The target is a phosphoesterase from an Anaerolineae bacterium, or possibly one domain of it, and the binder is an antibody Fv.

Target sequence: MAEEVAMLFGVVSDTHGYFQPGLRKLFKGVDHILHAGDIDSQSVMAALEEIAPVTAVHGNVDRGLLAARYPAWLDMEVEGHRLLLVHRGGRVLQAEPTLAAILRRICPDIVVYGHTHRAQAGWEGSIYSFNPGLGGRPRLGIRPSAGLLVVEPGRVEGTIHML

Starting binder: VH: QVQLVQSGAEVKKPGASVKVSCKASGYDFEEFNIHWVRQAPGQGLEWMGYIKVYFDKAEYNQKFKDRVTMTRDTSTSTVYMELSSLRSEDTAVYYCARSDGSVQSLKYWGQGTLVTVSS VL: DVVMTQSPLSLPVTLGQPASISCRSSQSLLLSDGENALHWFQQRPGQSPRRLIYKASNRDSGVPDRFSGSGSGTDFTLKISRVEAEDVGVYYCSQSYYKPYTFGGGTKVEIK

Folding the sequences together gives this model.
């Protein structure tokens, strides 16, 4: 008897206080939602929680209760992979000192991040890097996006979806 | 061109330790993990574990966990595998190997290092 | 651990004739995208393993098209359409779905 071992995440970042209505359809059936920071409103979190359980970090625009409620970064074990969730991420091999310290402590297989508003999904050598892009209102010609991330023992793959 | 060049053959007595080196070239050394696989004479292949080279952190096949240590030296682009408390059944060719990342399958292999454990 | 079972253990073949090698895994290797975490390696006498096929059916660059892989889930096959002298060696299947990664016992291909 084979049970599906894949974990399906909905991934969103940089919502900046706006809940994209397309997320309800995109995240239908996900096991869990990751928010990579710059939430800016509890109403975004409330809407996401209606879809699936949410794990979040705070970003540079999150103040007061949001900054107090959510950590700056966190890690978790998913199907044998170490996943790092952090707002200010980027290229692992050329990480700024603050990120490099987190990376050295966590030793992740997967890095989920936001901040840049630029969607990215792919392998950096043996580390999987995933940024769902700008999850809120459009900015300066940047279309909103979010992601789906599949994690199973033998596979890690993310997809970017325009909203 | 990716190359993995290993240290030379070793002869050891039971109870000793051996440390095999694997020098990498042709790619950004820290970017990819390095695996170790051994092959006893006339036998098949057995995965021993791997090192997350960027972090100098390893995961081991549980069979070897108490006896194997994997490390690296970024200044020489070299990984090491040390196997302690050697027994005659540890006689094997030891390979280092690297995946191509996304496939998670061992594409690039060193030439192998014969370790002979004899009384 | 996932057990990988190959057959036959020894495969003598006549030059120019086809060869077929079977690999069965104790657990499904089917990935959520429909690919399989099953790979084939060739080890010529005195050499390191060389990857031939990845994800069940994809040939690596530089691998002759007489090699092909097929199968899904738990049953996989490597075929050599016309065996050449350089194909002598031991062939291994391998899974990369669950750690520890495991290999089949090998199939020794020899020319009759």
């Amino acid at each position: 008897m084979a049970e599906e071992v894949a974990m399906l995440f909905g991934v969103v970042s940089d919502t900046h206080g706006y809940f994209q209505p397309g997320l309800r359809k995109l995240f239908k059936g996900v096991d869990h939602i990751l928010h990579a920071g710059d939430i800016d409103s509890q109403s975004v979190m409330a809407a996401l929680e209606e879809i699936a359980p949410v794990t979040a970090v705070h970003g540079n625009v999150d103040r007061g209760l949001l900054a107090a409620r959510y950590p700056a970064w966190l890690d978790m074990e998913v199907e044998g992979h170490r996943l790092l969730l952090v707002h200010r991420g980027g290229r692992v091999l050329q990480a700024e000192p603050t990120l490099a310290a987190i990376l050295r402590r966590i030793c992740p297989d997967i890095v989920v991040y936001g901040h840049t508003h630029r969607a990215q999904a792919g392998w950096e050598g043996s580390i999987y890097s995933f940024n769902p892009g700008l999850g809120g209102r459009p900015r300066l010609g940047i279309r909103p996006s979010a992601g789906l991330l599949v994690v199973e023992p033998g596979r890690v793959e993310g997809t970017i979806h325009m909203l | 061109q990716v190359q993995l060049v290993q240290s030379g053959a070793e002869v050891k007595k039971p109870g000793a330790s051996v440390k095999v080196s694997c020098k990498a070239s042709g790619y950004d050394f820290e970017e990819f993990n390095i695996h170790w696989v051994r092959q006893a004479p006339g036998q098949g292949l057995e995965w021993m574990g791997y090192i997350k080279v960027y972090f100098d952190k390893a995961e081991y096949n549980q069979k070897f966990k108490d006896r194997v240590t994997m490390t690296r030296d970024t200044s020489t682009s070299t990984v090491y595998m040390e196997l302690s408390s050697l027994r005659s059944e540890d006689t094997a060719v030891y390979y280092c190997a690297r995946s191509d990342g996304s496939v998670q399958s061992l594409k690039y292999w060193g030439q192998g290092t014969l370790v002979t454990v004899s009384s | 651990d996932v057990v990988m079972t190959q057959s036959p253990l020894s495969l003598p073949v006549t030059l120019g004739q086809p060869a077929s090698i079977s690999c069965r895994s104790s657990q499904s290797l089917l990935l959520s995208d429909g690919e399989n975490a099953l790979h084939w390696f060739q080890q010529r006498p005195g050499q390191s393993p060389r990857r031939l096929i990845y994800k069940a059916s994809n040939r690596d660059s530089g691998v002759p098209d007489r090699f092909s892989g097929s199968g899904s889930g738990t049953d996989f096959t490597l075929k050599i359409s016309r065996v050449e002298a350089e194909d002598v060696g031991v062939y291994y299947c391998s899974q990369s779905y669950y750690k520890p990664y495991t290999f089949g016992g090998g199939t020794k291909v020899e020319i009759k």

The target's site combines a largely hydrophobic patch (V92, L93, L103, C107, P108 and I127), a strand and loop running from W123 to S126, and a charged turn from E152 to R155. The heavy chain began over the first two regions and the light chain over the third. Numbering is sequential along each chain. Every structure and effect on binding here was computed, so these are presumably reasonable guesses rather than measurements.

## Step 1: light 97

Y to R at light position 97, in CDR-L3, produced tighter predicted binding than the starting design. The tyrosine had hydrogen-bonded to target E152. Arginine formed a salt bridge there, added a hydrogen bond to the target's P153 backbone and kept the backbone bond with G154. Charge pairing probably outweighed the loss of some packing, and the substitution was carried forward.

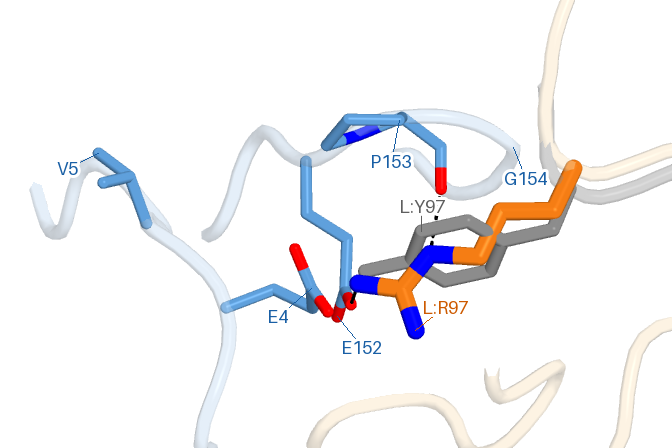
Y to R at light 97, with the old side chain gray, the new one orange, and target E152, P153 and G154 blue. In every panel, a dashed line is a polar contact in that particular model; the description keeps to bonds found in a majority of the models.

## Step 2: heavy 102

With S to E at heavy position 102, in CDR-H3, the model appeared to match the best design so far. Serine had rested against target W123, whereas glutamate only grazed it, suggesting that this contact contributed little. Serine stayed.

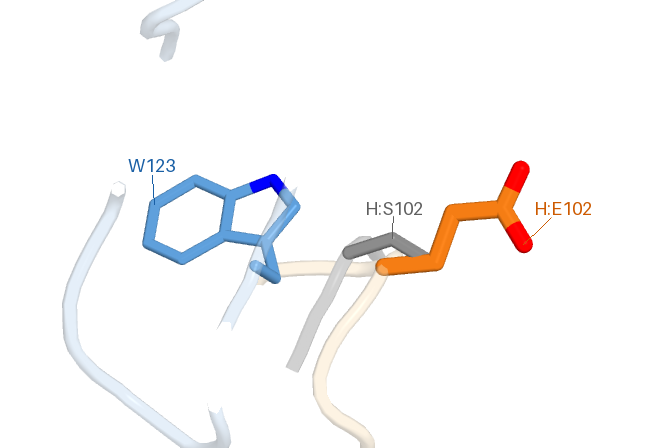
S to E at heavy 102, with target W123.

## Step 3: light 35

Predicted binding with E to S at light position 35 held. Neither residue made lasting contact with the target from this part of CDR-L1, and the glutamate was retained.

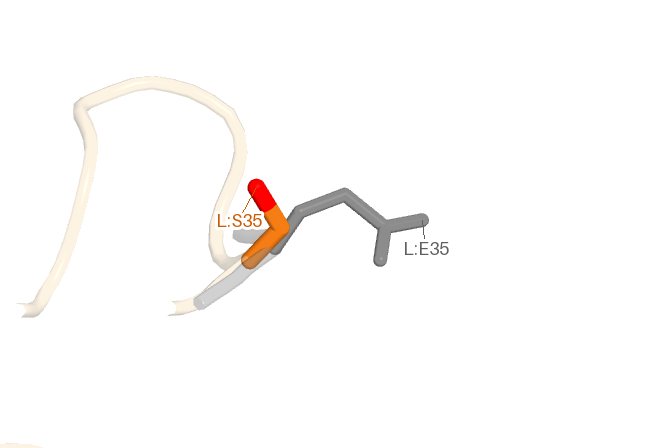
E to S at light 35, with no target residue near enough to draw.

## Step 4: heavy 55

F to N at heavy position 55, in CDR-H2, produced much looser predicted binding. Phenylalanine had lain against target L103, C107, P108 and I127, while asparagine touched only R104 and C107. Heavy Y54 also lost its hydrogen bond to the target's V92 backbone. A small polar side chain presumably could not cover this hydrophobic patch, and phenylalanine stayed.

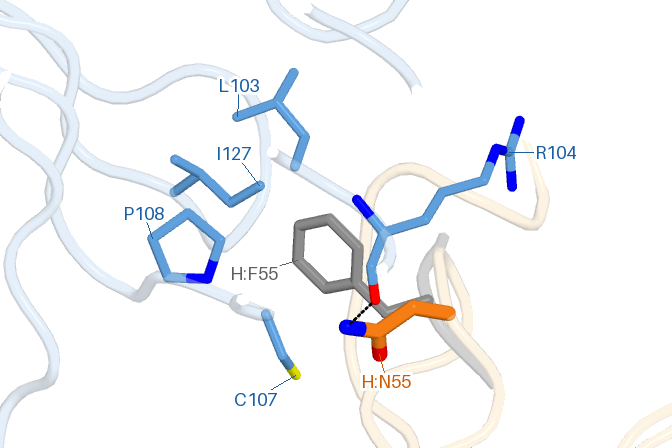
F to N at heavy 55, with target L103, R104, C107, P108 and I127.

## Step 5: heavy 54 and 55, light 32 and 33

With Y to D at heavy position 54, F to Q at heavy 55, S to V at light 32 and D to F at light 33, the model fell far short of the best design so far. It could not be placed reliably on the target, so the new contacts are unknown. The set removed two aromatics from the hydrophobic patch, a hydroxyl bonded to target E152 and R155, and a salt bridge to R155. No single loss could be blamed, and the set was dropped.

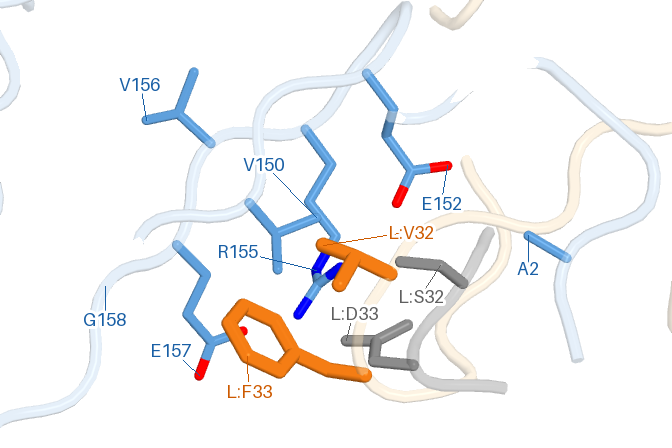
S to V at light 32 and D to F at light 33, laid onto the earlier design's pose, with target V150, E152, R155 and E157.

## Step 6: heavy 31

Predicted binding with E to L at heavy position 31, in CDR-H1, improved. The glutamate had touched target L93 and G125 but sat close to the like charge of E124. Leucine lay against L93 and E124 and preserved the backbone hydrogen bond with S126. Relief of repulsion and a better hydrophobic match probably both helped, and leucine was carried forward.

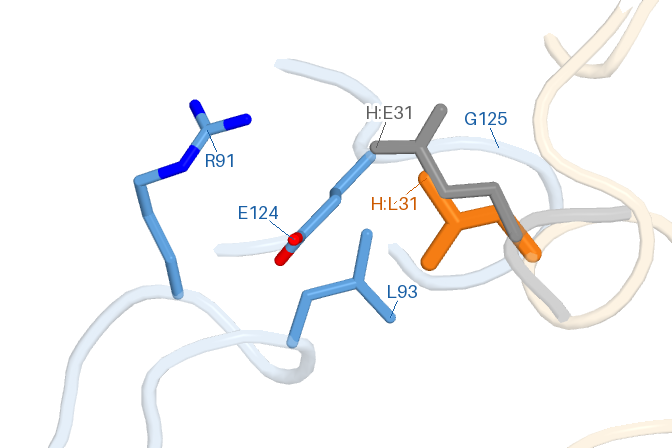
E to L at heavy 31, with target L93, E124 and G125.

## Step 7: heavy 104

Q to F at heavy position 104, in CDR-H3, left predicted binding about the same. Glutamine had skimmed target W123 and G154, and phenylalanine settled against both, plus H81. The contacts do not explain why this brought no gain. Glutamine stayed.

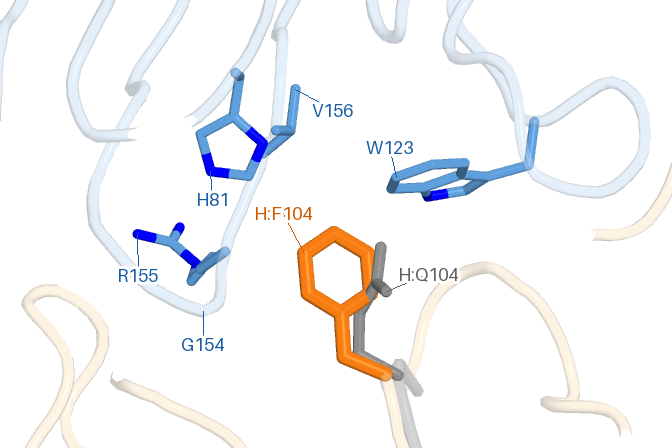
Q to F at heavy 104, with target H81, W123 and G154.

## Step 8: heavy 101

With G to Q at heavy position 101, the model appeared level with the best design so far. Glycine had only brushed target W123 and G125. Glutamine contacted both and hydrogen-bonded to the G125 backbone, but ordering a flexible side chain may have offset the benefit. It was not adopted.

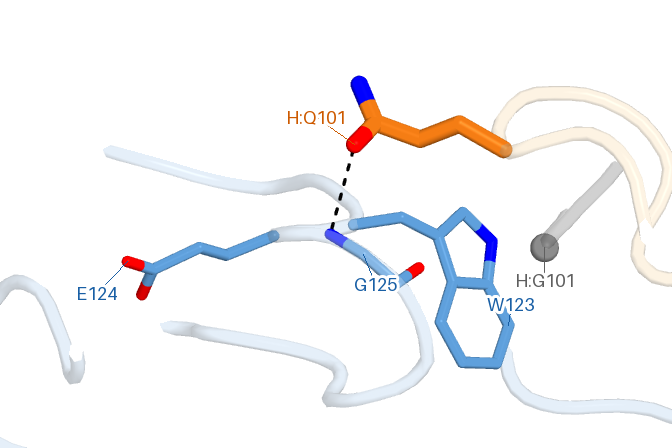
G to Q at heavy 101, with target W123, E124 and G125.

## Step 9: light 27

Predicted binding with Q to Y at light position 27, in CDR-L1, was essentially unchanged. Neither side chain consistently reached the target, and glutamine remained.

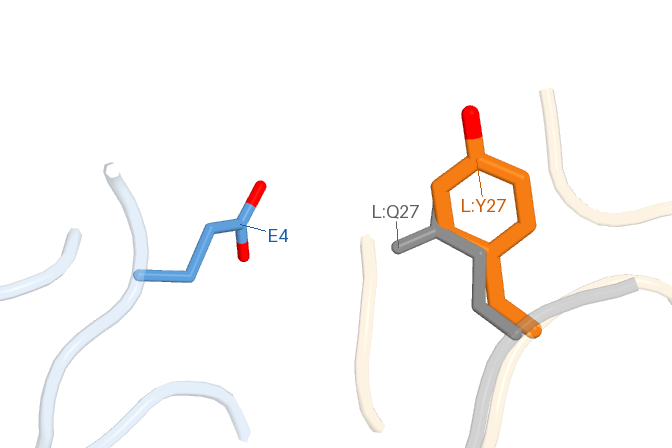
Q to Y at light 27, with target E4.

## Step 10: heavy 101

G to A at heavy position 101 produced roughly equivalent predicted binding. The added methyl group met target W123, which glycine had scarcely reached. As with glutamine, there seemed to be room but no reward, so glycine stayed.

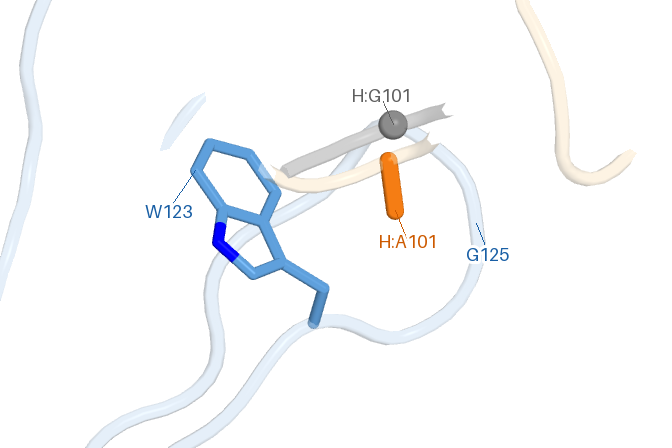
G to A at heavy 101, with target W123 and G125.

## Step 11: heavy 57, light 32, 97 and 98

With K to I at heavy position 57, and S to W at 32, R to I at 97 and Y to S at 98 in the light chain, the model badly underperformed the best design so far. Heavy I57 still touched target C107. Light W32 reached target A6 and kept its backbone bond to E152, but lacked serine's side-chain bonds to E152 and R155. Light I97 lost the salt bridge and hydrogen bonds that arginine had made, and light S98 lost contact with target P153. The weakened grip on the turn was the likely cause, though its parts could not be separated. None was kept.

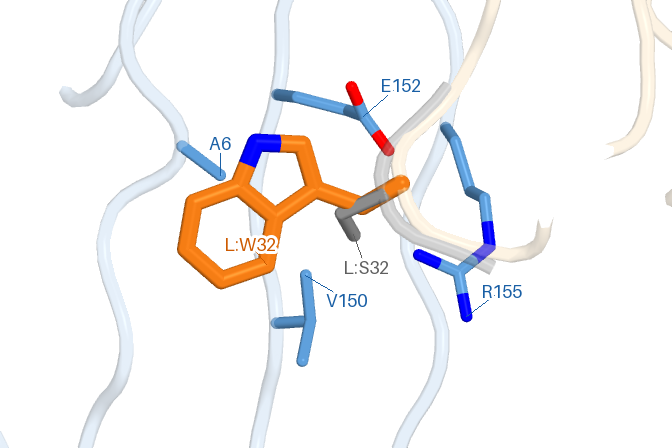
S to W at light 32, with target A6, V150, E152 and R155.

## Step 12: heavy 55

Predicted binding with F to W at heavy position 55 worsened. Tryptophan kept phenylalanine's target partners, added R104 and hydrogen-bonded to the P108 backbone, while heavy L31 lost touch with target E124. The larger ring may have nudged the heavy chain out of place, although the contacts do not settle this. Phenylalanine was retained.

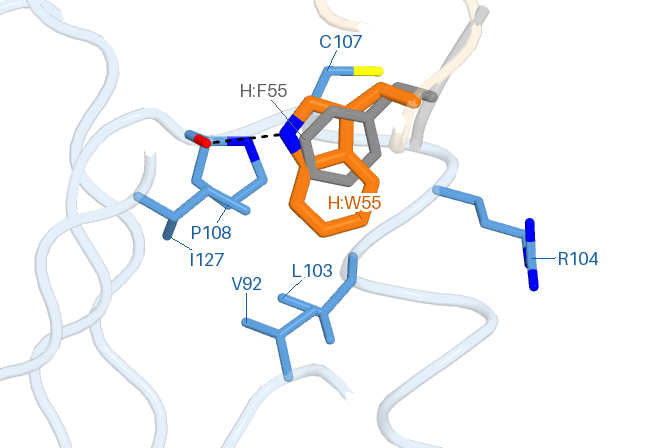
F to W at heavy 55, with target L103, R104, C107, P108 and I127.

## Step 13: light 96

S to L at light position 96, in CDR-L3, made little difference to predicted binding. Both residues merely grazed target G154. Heavy Q104 replaced heavy S102 against target W123, and light R97 lost its backbone bond with G154, apparently at no net cost. Serine stayed.

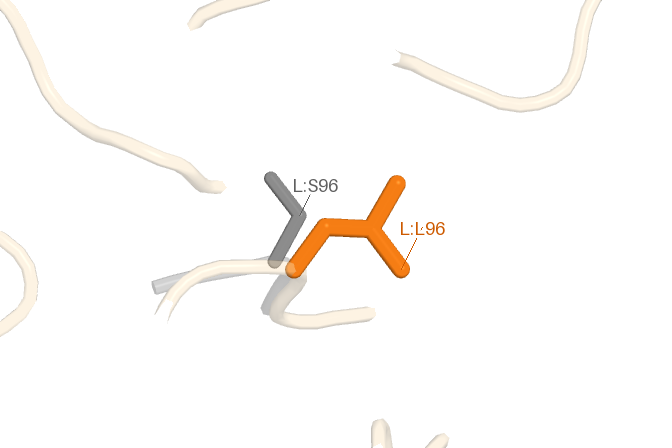
S to L at light 96, with no target residue close enough to show.

## Step 14: heavy 28, 33 and 54, light 97

With D to N at 28, N to L at 33 and Y to H at 54 in the heavy chain, and R to I at light position 97, the model fell well below the best design so far. Heavy 28 eased away from target L93, heavy 33 kept its backbone bond to S126, and heavy 54, by now touching V92 and R104, retained only V92. Light I97 lay against target P153 and G154 without arginine's polar bonds. That loss echoed step 11 and was a plausible cause, but was never tested alone. The set was discarded.

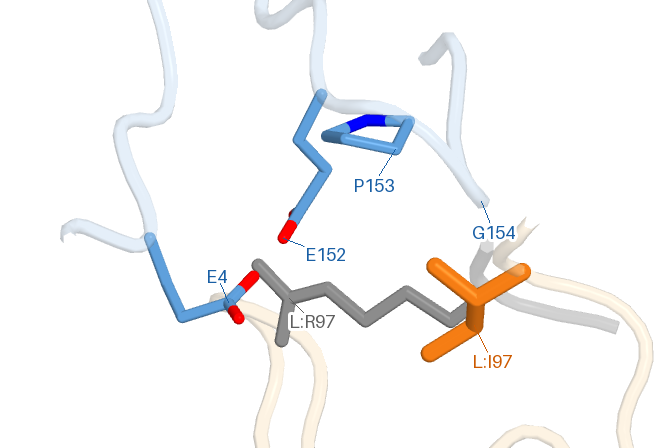
R to I at light 97, with target E152, P153 and G154.

## Step 15: light 32

Predicted binding with S to T at light position 32 held steady. Threonine preserved the hydrogen bonds to target E152 and R155 and added some packing against E152. Either small hydroxyl residue seemed to serve, and serine remained.

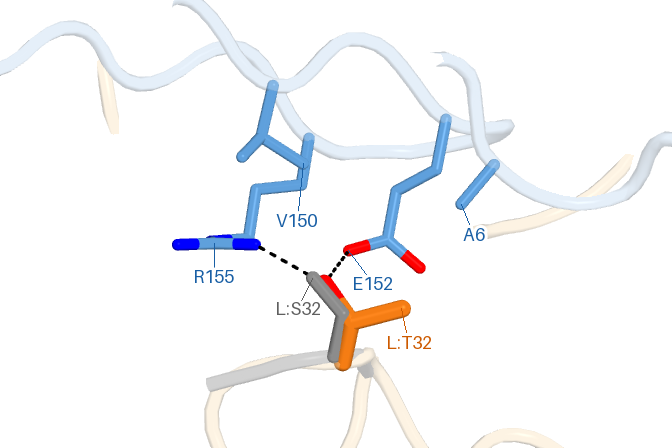
S to T at light 32, with target A6, V150, E152 and R155.

## Step 16: heavy 28, 54 and 55, light 37

D to T at 28, Y to A at 54 and F to Y at 55 in the heavy chain, with A to S at light position 37, produced tighter predicted binding than the best design so far. Heavy Y55 kept phenylalanine's hydrophobic contacts and gained a hydrogen bond to the target's P108 backbone. Heavy A54 largely withdrew from target V92 and R104. Heavy 28 loosened its contact with target L93 as heavy E30 took one up, and light S37 just reached target G154.

Tyrosine may have supplied the extra bond without tryptophan's bulk, perhaps helped by a smaller neighbour, but no substitution could be credited alone. All four were carried forward.

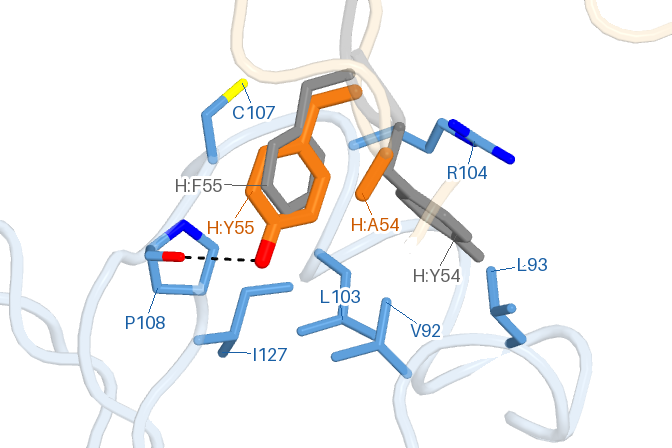
Y to A at heavy 54 and F to Y at heavy 55, with target V92, L103, R104, C107, P108 and I127.

## What the target wants

The best design overall combined steps 1, 6 and 16. It had a confidently modelled interface and was predicted to bind far better than the start.

Final binder: VH: QVQLVQSGAEVKKPGASVKVSCKASGYTFELFNIHWVRQAPGQGLEWMGYIKVAYDKAEYNQKFKDRVTMTRDTSTSTVYMELSSLRSEDTAVYYCARSDGSVQSLKYWGQGTLVTVSS VL: DVVMTQSPLSLPVTLGQPASISCRSSQSLLLSDGENSLHWFQQRPGQSPRRLIYKASNRDSGVPDRFSGSGSGTDFTLKISRVEAEDVGVYYCSQSRYKPYTFGGGTKVEIK

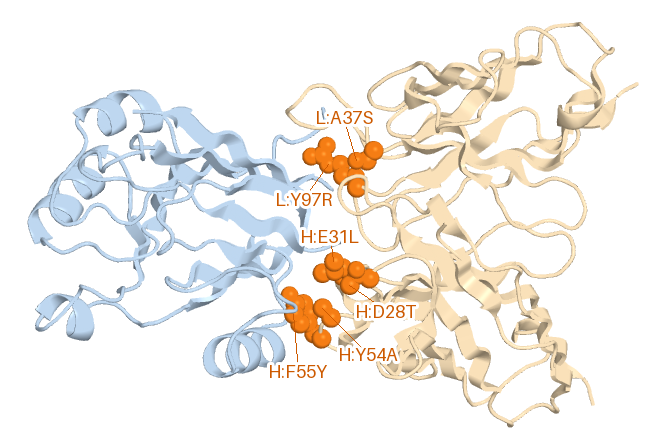
The whole final complex, with the target pale blue, the binder pale orange and side chains that differ from the start as orange spheres.

The predictions favored phenylalanine or tyrosine at heavy 55 to cover target L103, C107, P108 and I127, and leucine at heavy 31 beside target L93 and E124. At the turn, they favored arginine at light 97 to pair with target E152, and were equally content with serine or threonine at light 32 to bond with E152 and R155. Salt bridges from heavy K52 to target D109 and light D33 to target R155 persisted, as did backbone bonds from heavy 31 and 33 to target S126, though their worth was never isolated.

The predictions argued against a small polar residue or an oversized ring at heavy 55, an acid at heavy 31, and combinations that stripped polar partners from target E152. Heavy 54 did not need a ring in the final combination, and extra contact with target W123 from CDR-H3 brought no predicted gain.